Researcher: The target is a carboxypeptidase regulatory-like domain-containing protein, or possibly one domain of it, with this sequence: MSEAAGDRMLHQGQVLRDDGAPVPGALVAVVSGTAPTPEVGIRCDSEGRFRIALPPGRFRLTAHAPDGALGSTEIEAVGATAAAPVEIRIVLERSP

The starting design is a 91-residue minibinder: DLYYRLNGIEVEFEDEEEINEDEEYTAYIILVMPDSDGITYESLIRARTSRKDVYAIIEKNSDELLENMDYMEEEYGTGPASLVIRFRRRQ

Co-folded model of the target and the binder:
Amino acid sequence: MSEAAGDRMLHQGQVLRDDGAPVPGALVAVVSGTAPTPEVGIRCDSEGRFRIALPPGRFRLTAHAPDGALGSTEIEAVGATAAAPVEIRIVLERSP
Amino acid sequence: DLYYRLNGIEVEFEDEEEINEDEEYTAYIILVMPDSDGITYESLIRARTSRKDVYAIIEKNSDELLENMDYMEEEYGTGPASLVIRFRRRQ
């Protein structure tokens, strides 16, 4: 048994609207962080869920809905502790 | 490093009409990697190129594309990749 990518751990997440509804097909990306990550965008499933492998550090994630709504969050990935990673939630801003 | 190493990958051009073969556009070259859970992963190369020259850009970046495919298969369990190419006049 081994963890993916050595000191990286898979973090589960979900993209939601501000009323709590999931956002199918949202595009998630890392826009900055304290460690390198692959430049790969993640297209969420039909429930707005995604997975991302992150090393320990702080990361800013963005999400874009297919309709153009966007949101971001900053997380601390604690990866190397063997504890379950905290679920990531990215809430999109309500369109004006 | 060679087009043959990417030979098993389907290439799709999304802008079928009105693309001048010789004119330069902003090309979005997207490696699309699905998994079994309905999540897909996209690696993007953005370049100023023409429709006739875009394959040279893909070949120039083939080591990076293959490295991303291998990483994503190992870390995320992705399935067979495909390439989607979009041309835009600006951006």
């Amino acid at each position: 048994m081994s963890e993916a990518a050595g000191d990286r751990m898979l973090h589960q997440g979900q993209v939601l609207r501000d009323d709590g509804a999931p956002v199918p097909g949202a595009l998630v990306a890392v826009v900055s962080g304290t460690a390198p990550t692959p430049e790969v965008g993640i297209r969420c499933d039909s429930e707005g869920r995604f997975r991302i492998a992150l090393p320990p550090g702080r990361f800013r994630l963005t999400a874009h809905a297919p309709d153009g709504a966007l949101g971001s969050t900053e997380i601390e990935a604690v990866g190397a502790t063997a504890a379950a990673p905290v679920e990531i939630r990215i809430v999109l801003e309500r369109s004006p | 490093d060679l087009y043959y190493r990417l030979n098993g990958i389907e290439v799709e051009f999304e802008d079928e009409e009105e693309i001048n073969e010789d004119e330069e556009y902003t090309a979005y070259i997207i490696l699309v990697m699905p998994d079994s859970d309905g999540i897909t992963y996209e690696s993007l190369i953005r370049a100023r190129t023409s429709r006739k020259d875009v394959y040279a850009i893909i070949e120039k970046n083939s080591d990076e594309l293959l490295e991303n495919m291998d990483y994503m298969e190992e870390e995320y369990g992705t399935g067979p990749a495909s390439l989607v190419i979009r041309f835009r006049r600006r951006q």

Where do they meet?

Modeller: Every structure and effect here comes from computer prediction, with nothing measured. The site spans the target's P38 to D45 and R49 to A53, plus R8, L10 and L27. The binder's third strand runs alongside the target's G41 to R43, and its helix lies over the target's P38, V40 and the patch around I52.

Researcher: Step one combines I39M, T40W, E42N and Y71A. Which way does predicted affinity move?

Modeller: Sharply downward, and no reliable complex emerges. In the starting design, T40 and E42 make backbone hydrogen bonds to the target's R43 and G41, joining the strands edge to edge. The binder's E42 also forms a salt bridge with the target's R43, which neutral asparagine cannot do. Alanine at binder position 71 gives up the ring resting on the target's P38, while methionine at 39 reshapes a packed side chain. Any of these could contribute.

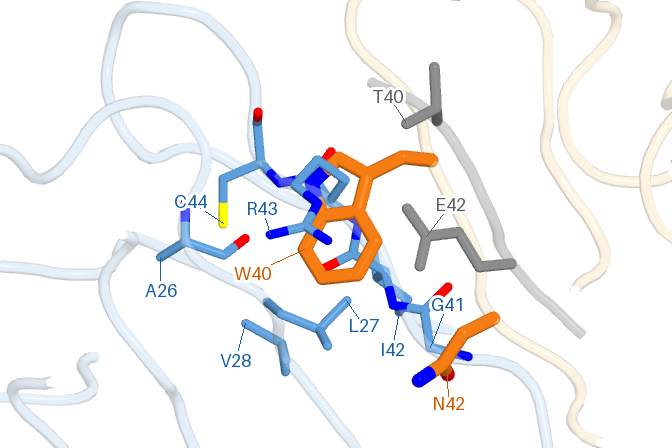
Binder edits E42N and T40W are overlaid on the earlier pose near target G41, I42 and R43, with old side chains gray, new ones orange and target residues blue. These views use one predicted model apiece and draw its polar contacts as dashes; the text goes by what most predictions agree on, which may be fewer bonds.

Researcher: Does modelled binding rise with I39S alone?

Modeller: No, it falls steeply, with no dependable pose. The binder's I39 packs against the target's D45, F50 and R51. Serine is small and polar, so it probably leaves F50 and the hydrocarbon stem of R51 poorly covered. Since this is the only edit, it shows how much the prediction depends on this position.

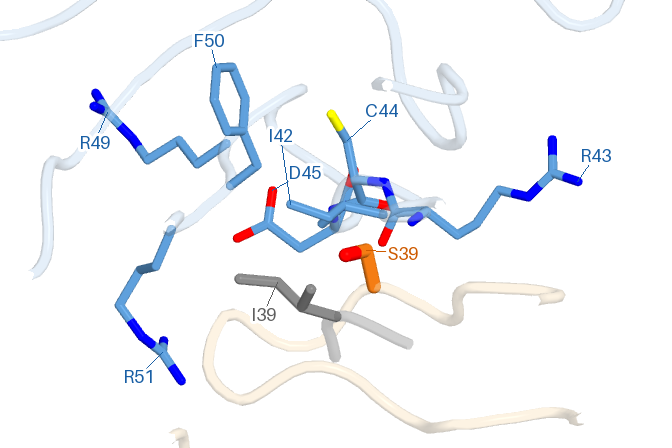
Binder edit I39S is overlaid on the earlier pose beside target D45, F50 and R51.

Researcher: Do D35E, I39V, Y41I and E42Q together help or hurt?

Modeller: They hurt predicted binding badly, and the binder's placement becomes uncertain. The edits look mild, but each alters a contact. Glutamate lengthens the binder's D35, which pairs with the target's R51, and valine shortens I39. Isoleucine replaces the Y41 ring lying on the target's V40 and I42, and glutamine removes the charge facing the target's R43. Their effects cannot be separated.

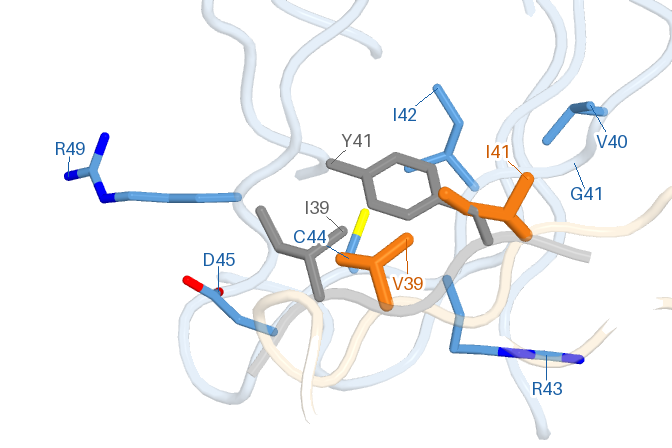
Binder edits I39V and Y41I are overlaid on the earlier pose along target V40 to D45.

Researcher: What is the expected shift with D35R, G38S, L44R and E75K?

Modeller: A large drop in predicted affinity, without a trustworthy arrangement of the chains. Arginine at binder position 35 swaps a salt bridge for a like charge near the target's R51, so repulsion is plausible. Lysine replaces the binder's E75, which hydrogen bonds to the backbone of the target's A5. The binder's G38 only grazes the target and L44 makes no lasting contact, though neither edit can be cleared of blame.

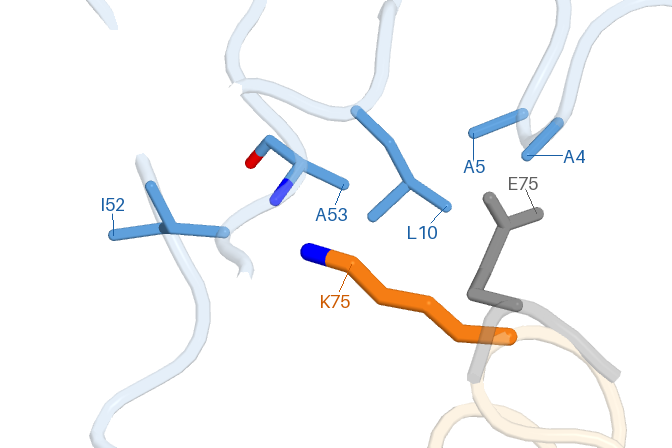
Binder edit E75K is overlaid on the earlier pose near target A5, L10 and A53.

Researcher: Does binding rise with D37I, I39V, Y41N and E75L?

Modeller: No, it is predicted to fall a long way, and the docking is unresolved. The binder's loop residue D37 also pairs with the target's R51, and isoleucine has no charge to offer. Valine at 39 and asparagine at 41 shrink the strand's nonpolar surface, while leucine at 75 cannot accept the hydrogen bond from the target's A5. The loss may be cumulative.

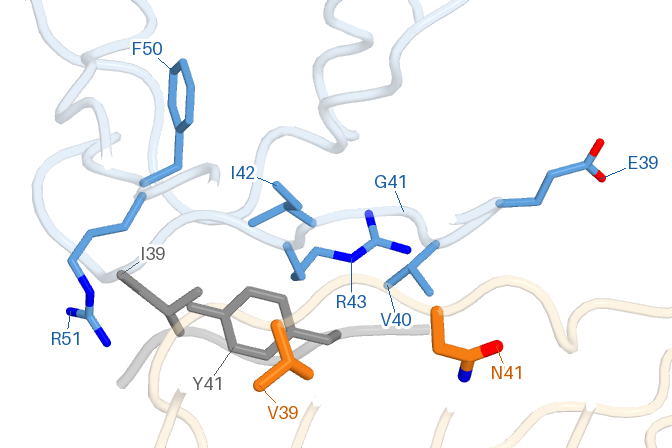
Binder edits I39V and Y41N are overlaid on the earlier pose near target V40, I42, F50 and R51.

Researcher: Do E18D, D37N, S43E and P80I help or hurt?

Modeller: They hurt the prediction severely, leaving no credible binding mode. Asparagine keeps roughly the shape of the binder's D37 but loses the charge that suits the target's R51. The binder's S43 brushes the target's E39 and V40, so glutamate there could bring like charges together. E18 and P80 lie in binder loops without steady target contacts. Charge is a reasonable explanation, but an unproven one.

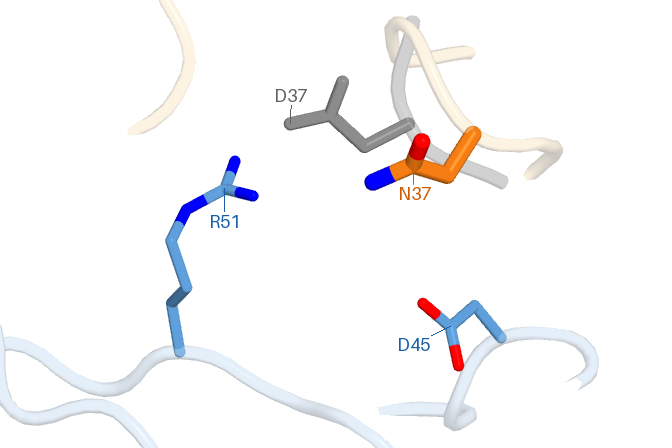
Binder edit D37N is overlaid on the earlier pose near target D45 and R51.

Researcher: In which direction does N68D move affinity?

Modeller: Upward in the prediction, and this variant becomes the current lead. N68 sits in the binder's helix with no consistent target contact, and aspartate there just grazes the target's V40. The gain belongs to this edit, but so faint a touch between an acid and a nonpolar side chain does not explain it.

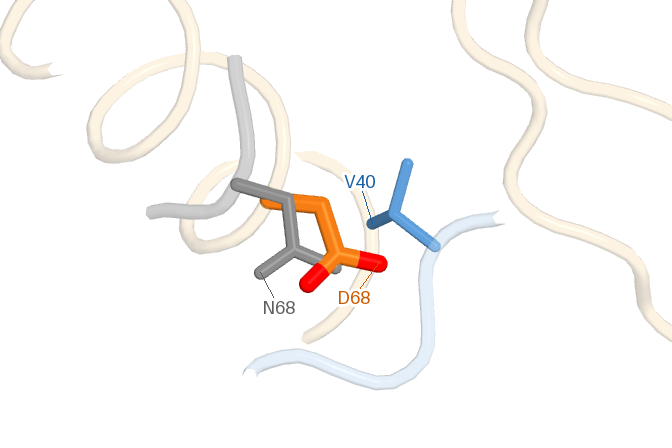
Binder edit N68D is shown beside target V40.

Researcher: With D68 in place, does binding rise after Y41E, M72D and E75Q?

Modeller: No, predicted binding collapses and the pose is unreliable. In the current lead, Y41 rests on the target's I42, and M72 on the target's V40. Acids at those positions put charge against hydrocarbon, where shedding water is probably costly. The binder's E75 now only skims the target's R8 and A53, making glutamine a less obvious suspect.

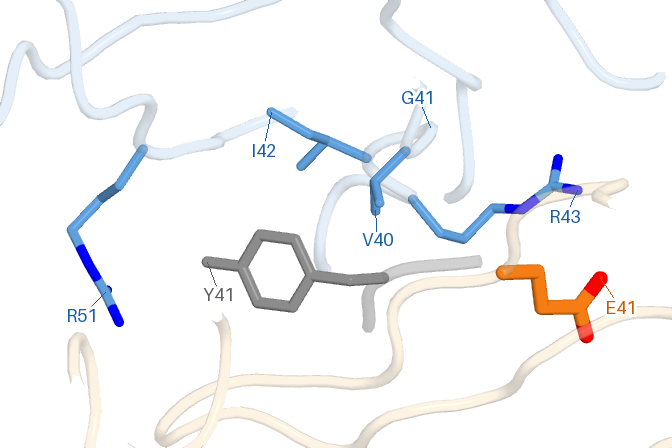
Binder edit Y41E is overlaid on the earlier pose near target V40, I42 and R51.

Researcher: Does Y76E help or hurt?

Modeller: It hurts modelled binding greatly, and the chains find no convincing fit. The binder's Y76 reaches from the helix to the target's L10, I52 and A53, and hydrogen bonds to the backbone of A53. Tyrosine suits such a spot because it combines a broad ring with a polar tip. Glutamate loses the ring and brings charge to a nonpolar patch, which likely accounts for the drop.

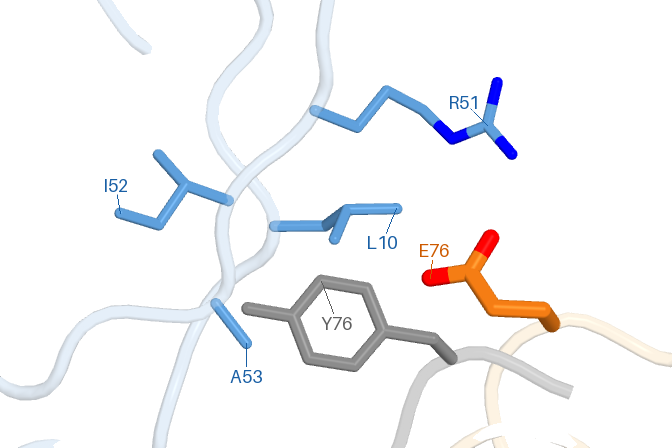
Binder edit Y76E is overlaid on the earlier pose near target L10, I52 and A53.

Researcher: Next door, which way does E75I shift affinity?

Modeller: Neither way: predicted affinity is about unchanged, so the current lead stays. The binder's E75 makes glancing contact with the target's R8 and A53, and isoleucine keeps only the touch on A53. This suggests that position 75 is peripheral and its charge dispensable.

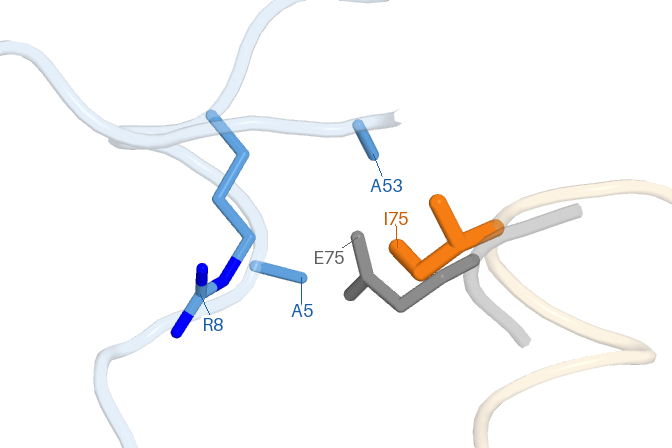
Binder edit E75I is shown with target A5, R8 and A53.

Researcher: Does binding rise with Y41F, E42S and S43G?

Modeller: No, the prediction is much weaker and gives no settled pose. Phenylalanine keeps the ring that lies on the target's I42, losing only the hydroxyl. Serine removes the binder's salt bridge from E42 to the target's R43. Glycine, at a position skimming the target's E39, may loosen the binder's strand just beside its backbone pairing. This step cannot tell us whether phenylalanine alone would be tolerated.

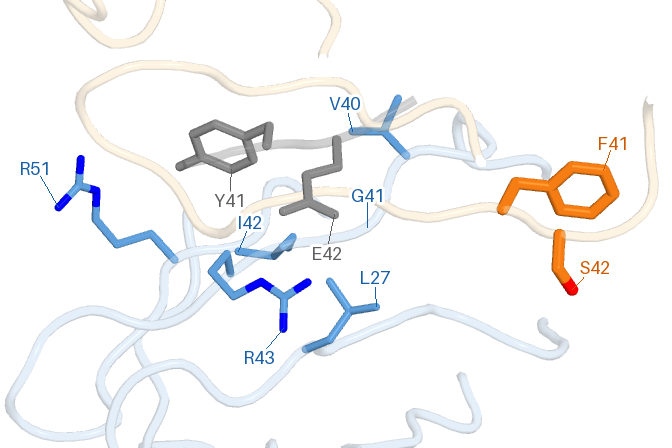
Binder edits Y41F and E42S are overlaid on the earlier pose near target G41, I42 and R43.

Researcher: Does N7L help or hurt?

Modeller: Neither, as modelled, and it is not kept. Position 7 is in a binder loop, and neither asparagine nor leucine makes lasting contact with the target. The added nonpolar surface apparently has nothing on the target to cover.

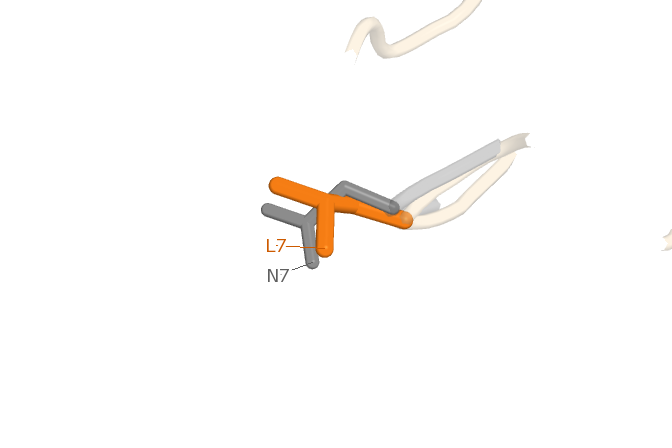
Binder edit N7L is shown, with no target residue close enough to draw.

Researcher: Where does affinity go with D1S, K60E, E64K and E75I?

Modeller: It is predicted to go up, and all four edits enter the current lead. Binder positions 1 and 60 stay out of contact. The new K64 on the helix lightly touches the target's E39, so opposite charges may contribute. The binder's I75 skims the target's R8 and A53, while its Y71 loses a hydrogen bond to R8. E75I alone made little difference, so the gain presumably involves the other edits, but none can be singled out.

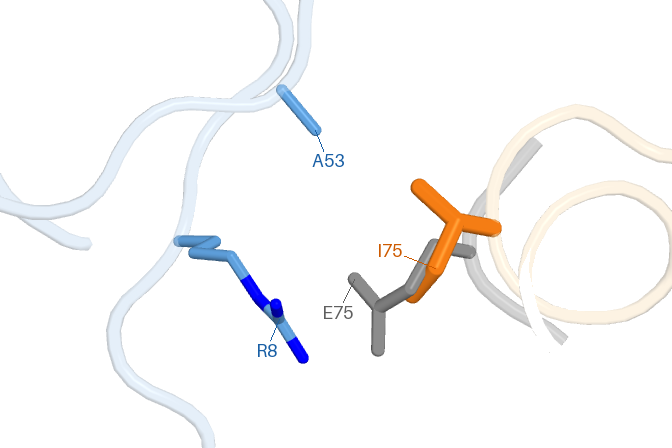
Binder edit E75I is shown with target R8 and A53.

Researcher: Does binding rise after E42I, S43E, Y71T and Y76H?

Modeller: No, it falls heavily in the prediction, with no well-defined complex. Isoleucine at binder position 42 cannot pair with the target's R43, and glutamate at 43 again puts an acid near the target's E39. Threonine offers the target's P38 less surface than Y71 does. Histidine is smaller and more polar than Y76, and may cover the target's L10, I52 and A53 poorly. Both strand and helix change, so the cause is open.

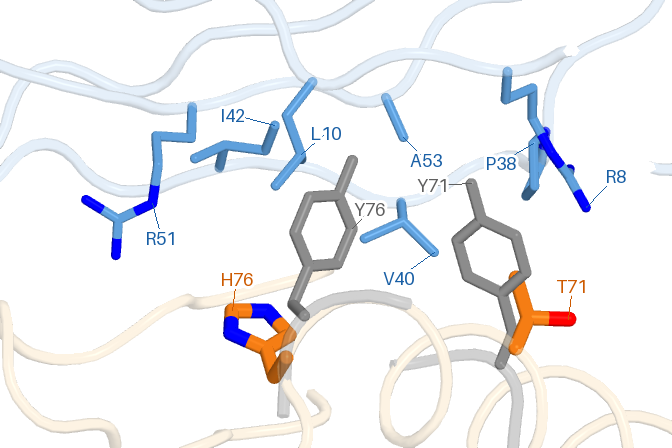
Binder edits Y76H and Y71T are overlaid on the earlier pose near target L10, P38 and A53.

Researcher: Does Y28E help or hurt?

Modeller: Neither: expected binding is about level, and Y28 stays. This position on the binder's second strand has no steady target contact with either side chain. Elsewhere, the binder's I75 settles against the target's A5, without evident benefit. The same substitution is very costly at 76, so location appears decisive.

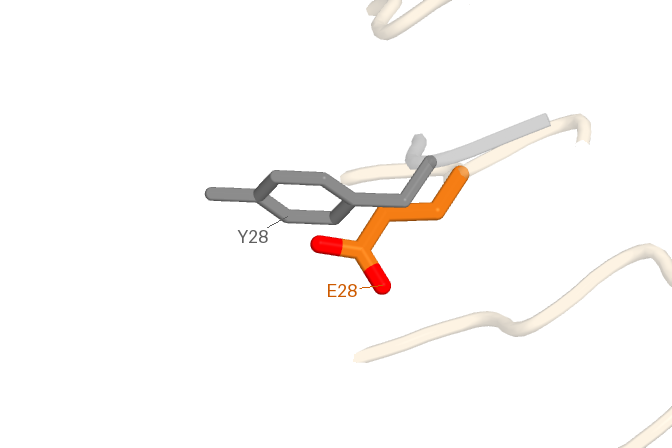
Binder edit Y28E is shown, with no target residue near enough to appear.

Researcher: Which way do Y3F, Y71L and G77K move affinity?

Modeller: Upward, by prediction, and all three are carried forward. Leucine at binder position 71 lies against the target's P38 as tyrosine did, so a ring is not required there. The binder's D68 now packs against the target's V40, and M72 gains contact with P38, suggesting a snugger helix. Binder positions 3 and 77 remain out of contact. The improvement belongs to the group.

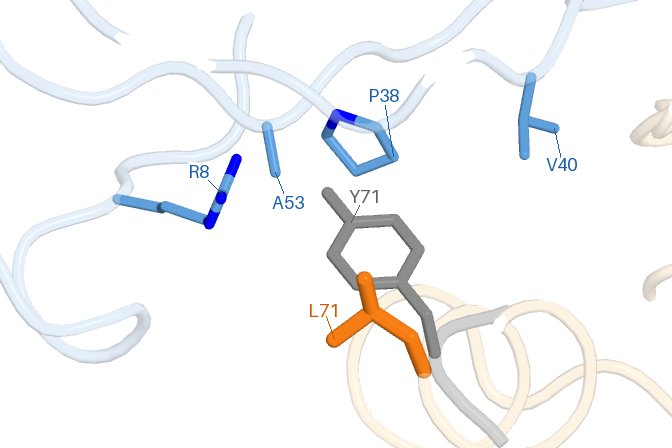
Binder edit Y71L is shown with target R8, P38, V40 and A53.

Researcher: Which design is best overall?

Modeller: That one, carrying D1S, Y3F, K60E, E64K, N68D, Y71L, E75I and G77K. It has a confident modelled interface and is predicted to bind far better than the start. Its sequence is: SLFYRLNGIEVEFEDEEEINEDEEYTAYIILVMPDSDGITYESLIRARTSRKDVYAIIEENSDKLLEDMDLMEEIYKTGPASLVIRFRRRQ

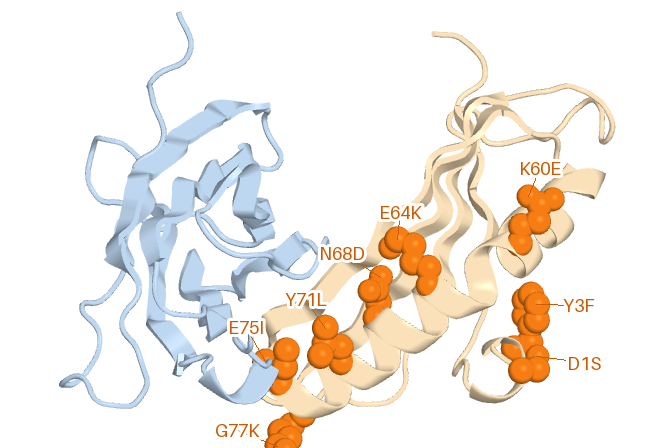
The whole final complex shows the target in pale blue and the binder in pale orange, with side chains that differ from the start as orange spheres.

Researcher: What does this target want from a binder?

Modeller: The predictions favor a strand paired with the target's G41 and R43 through the backbone of binder positions 42 and 40. They favor acids facing the target's arginines: D35 and D37 toward R51, and E42 toward R43. The binder's I39 supplies nonpolar bulk against the target's F50 and R51, and its Y41 covers the target's I42.

On the helix, they favor Y76 over the target's L10, I52 and A53, nonpolar L71 and M72 against the target's P38 and V40, and aspartate over asparagine at 68. Binder positions 7, 28 and 75 tolerate the substitutions tried singly.

The clearest things to avoid are serine at binder position 39 and glutamate at 76, each very damaging alone in the predictions. Removing the arginine-facing charges, adding acids at 41, 43 or 72, or putting glycine at 43 also looks risky, though that evidence comes only from combined edits.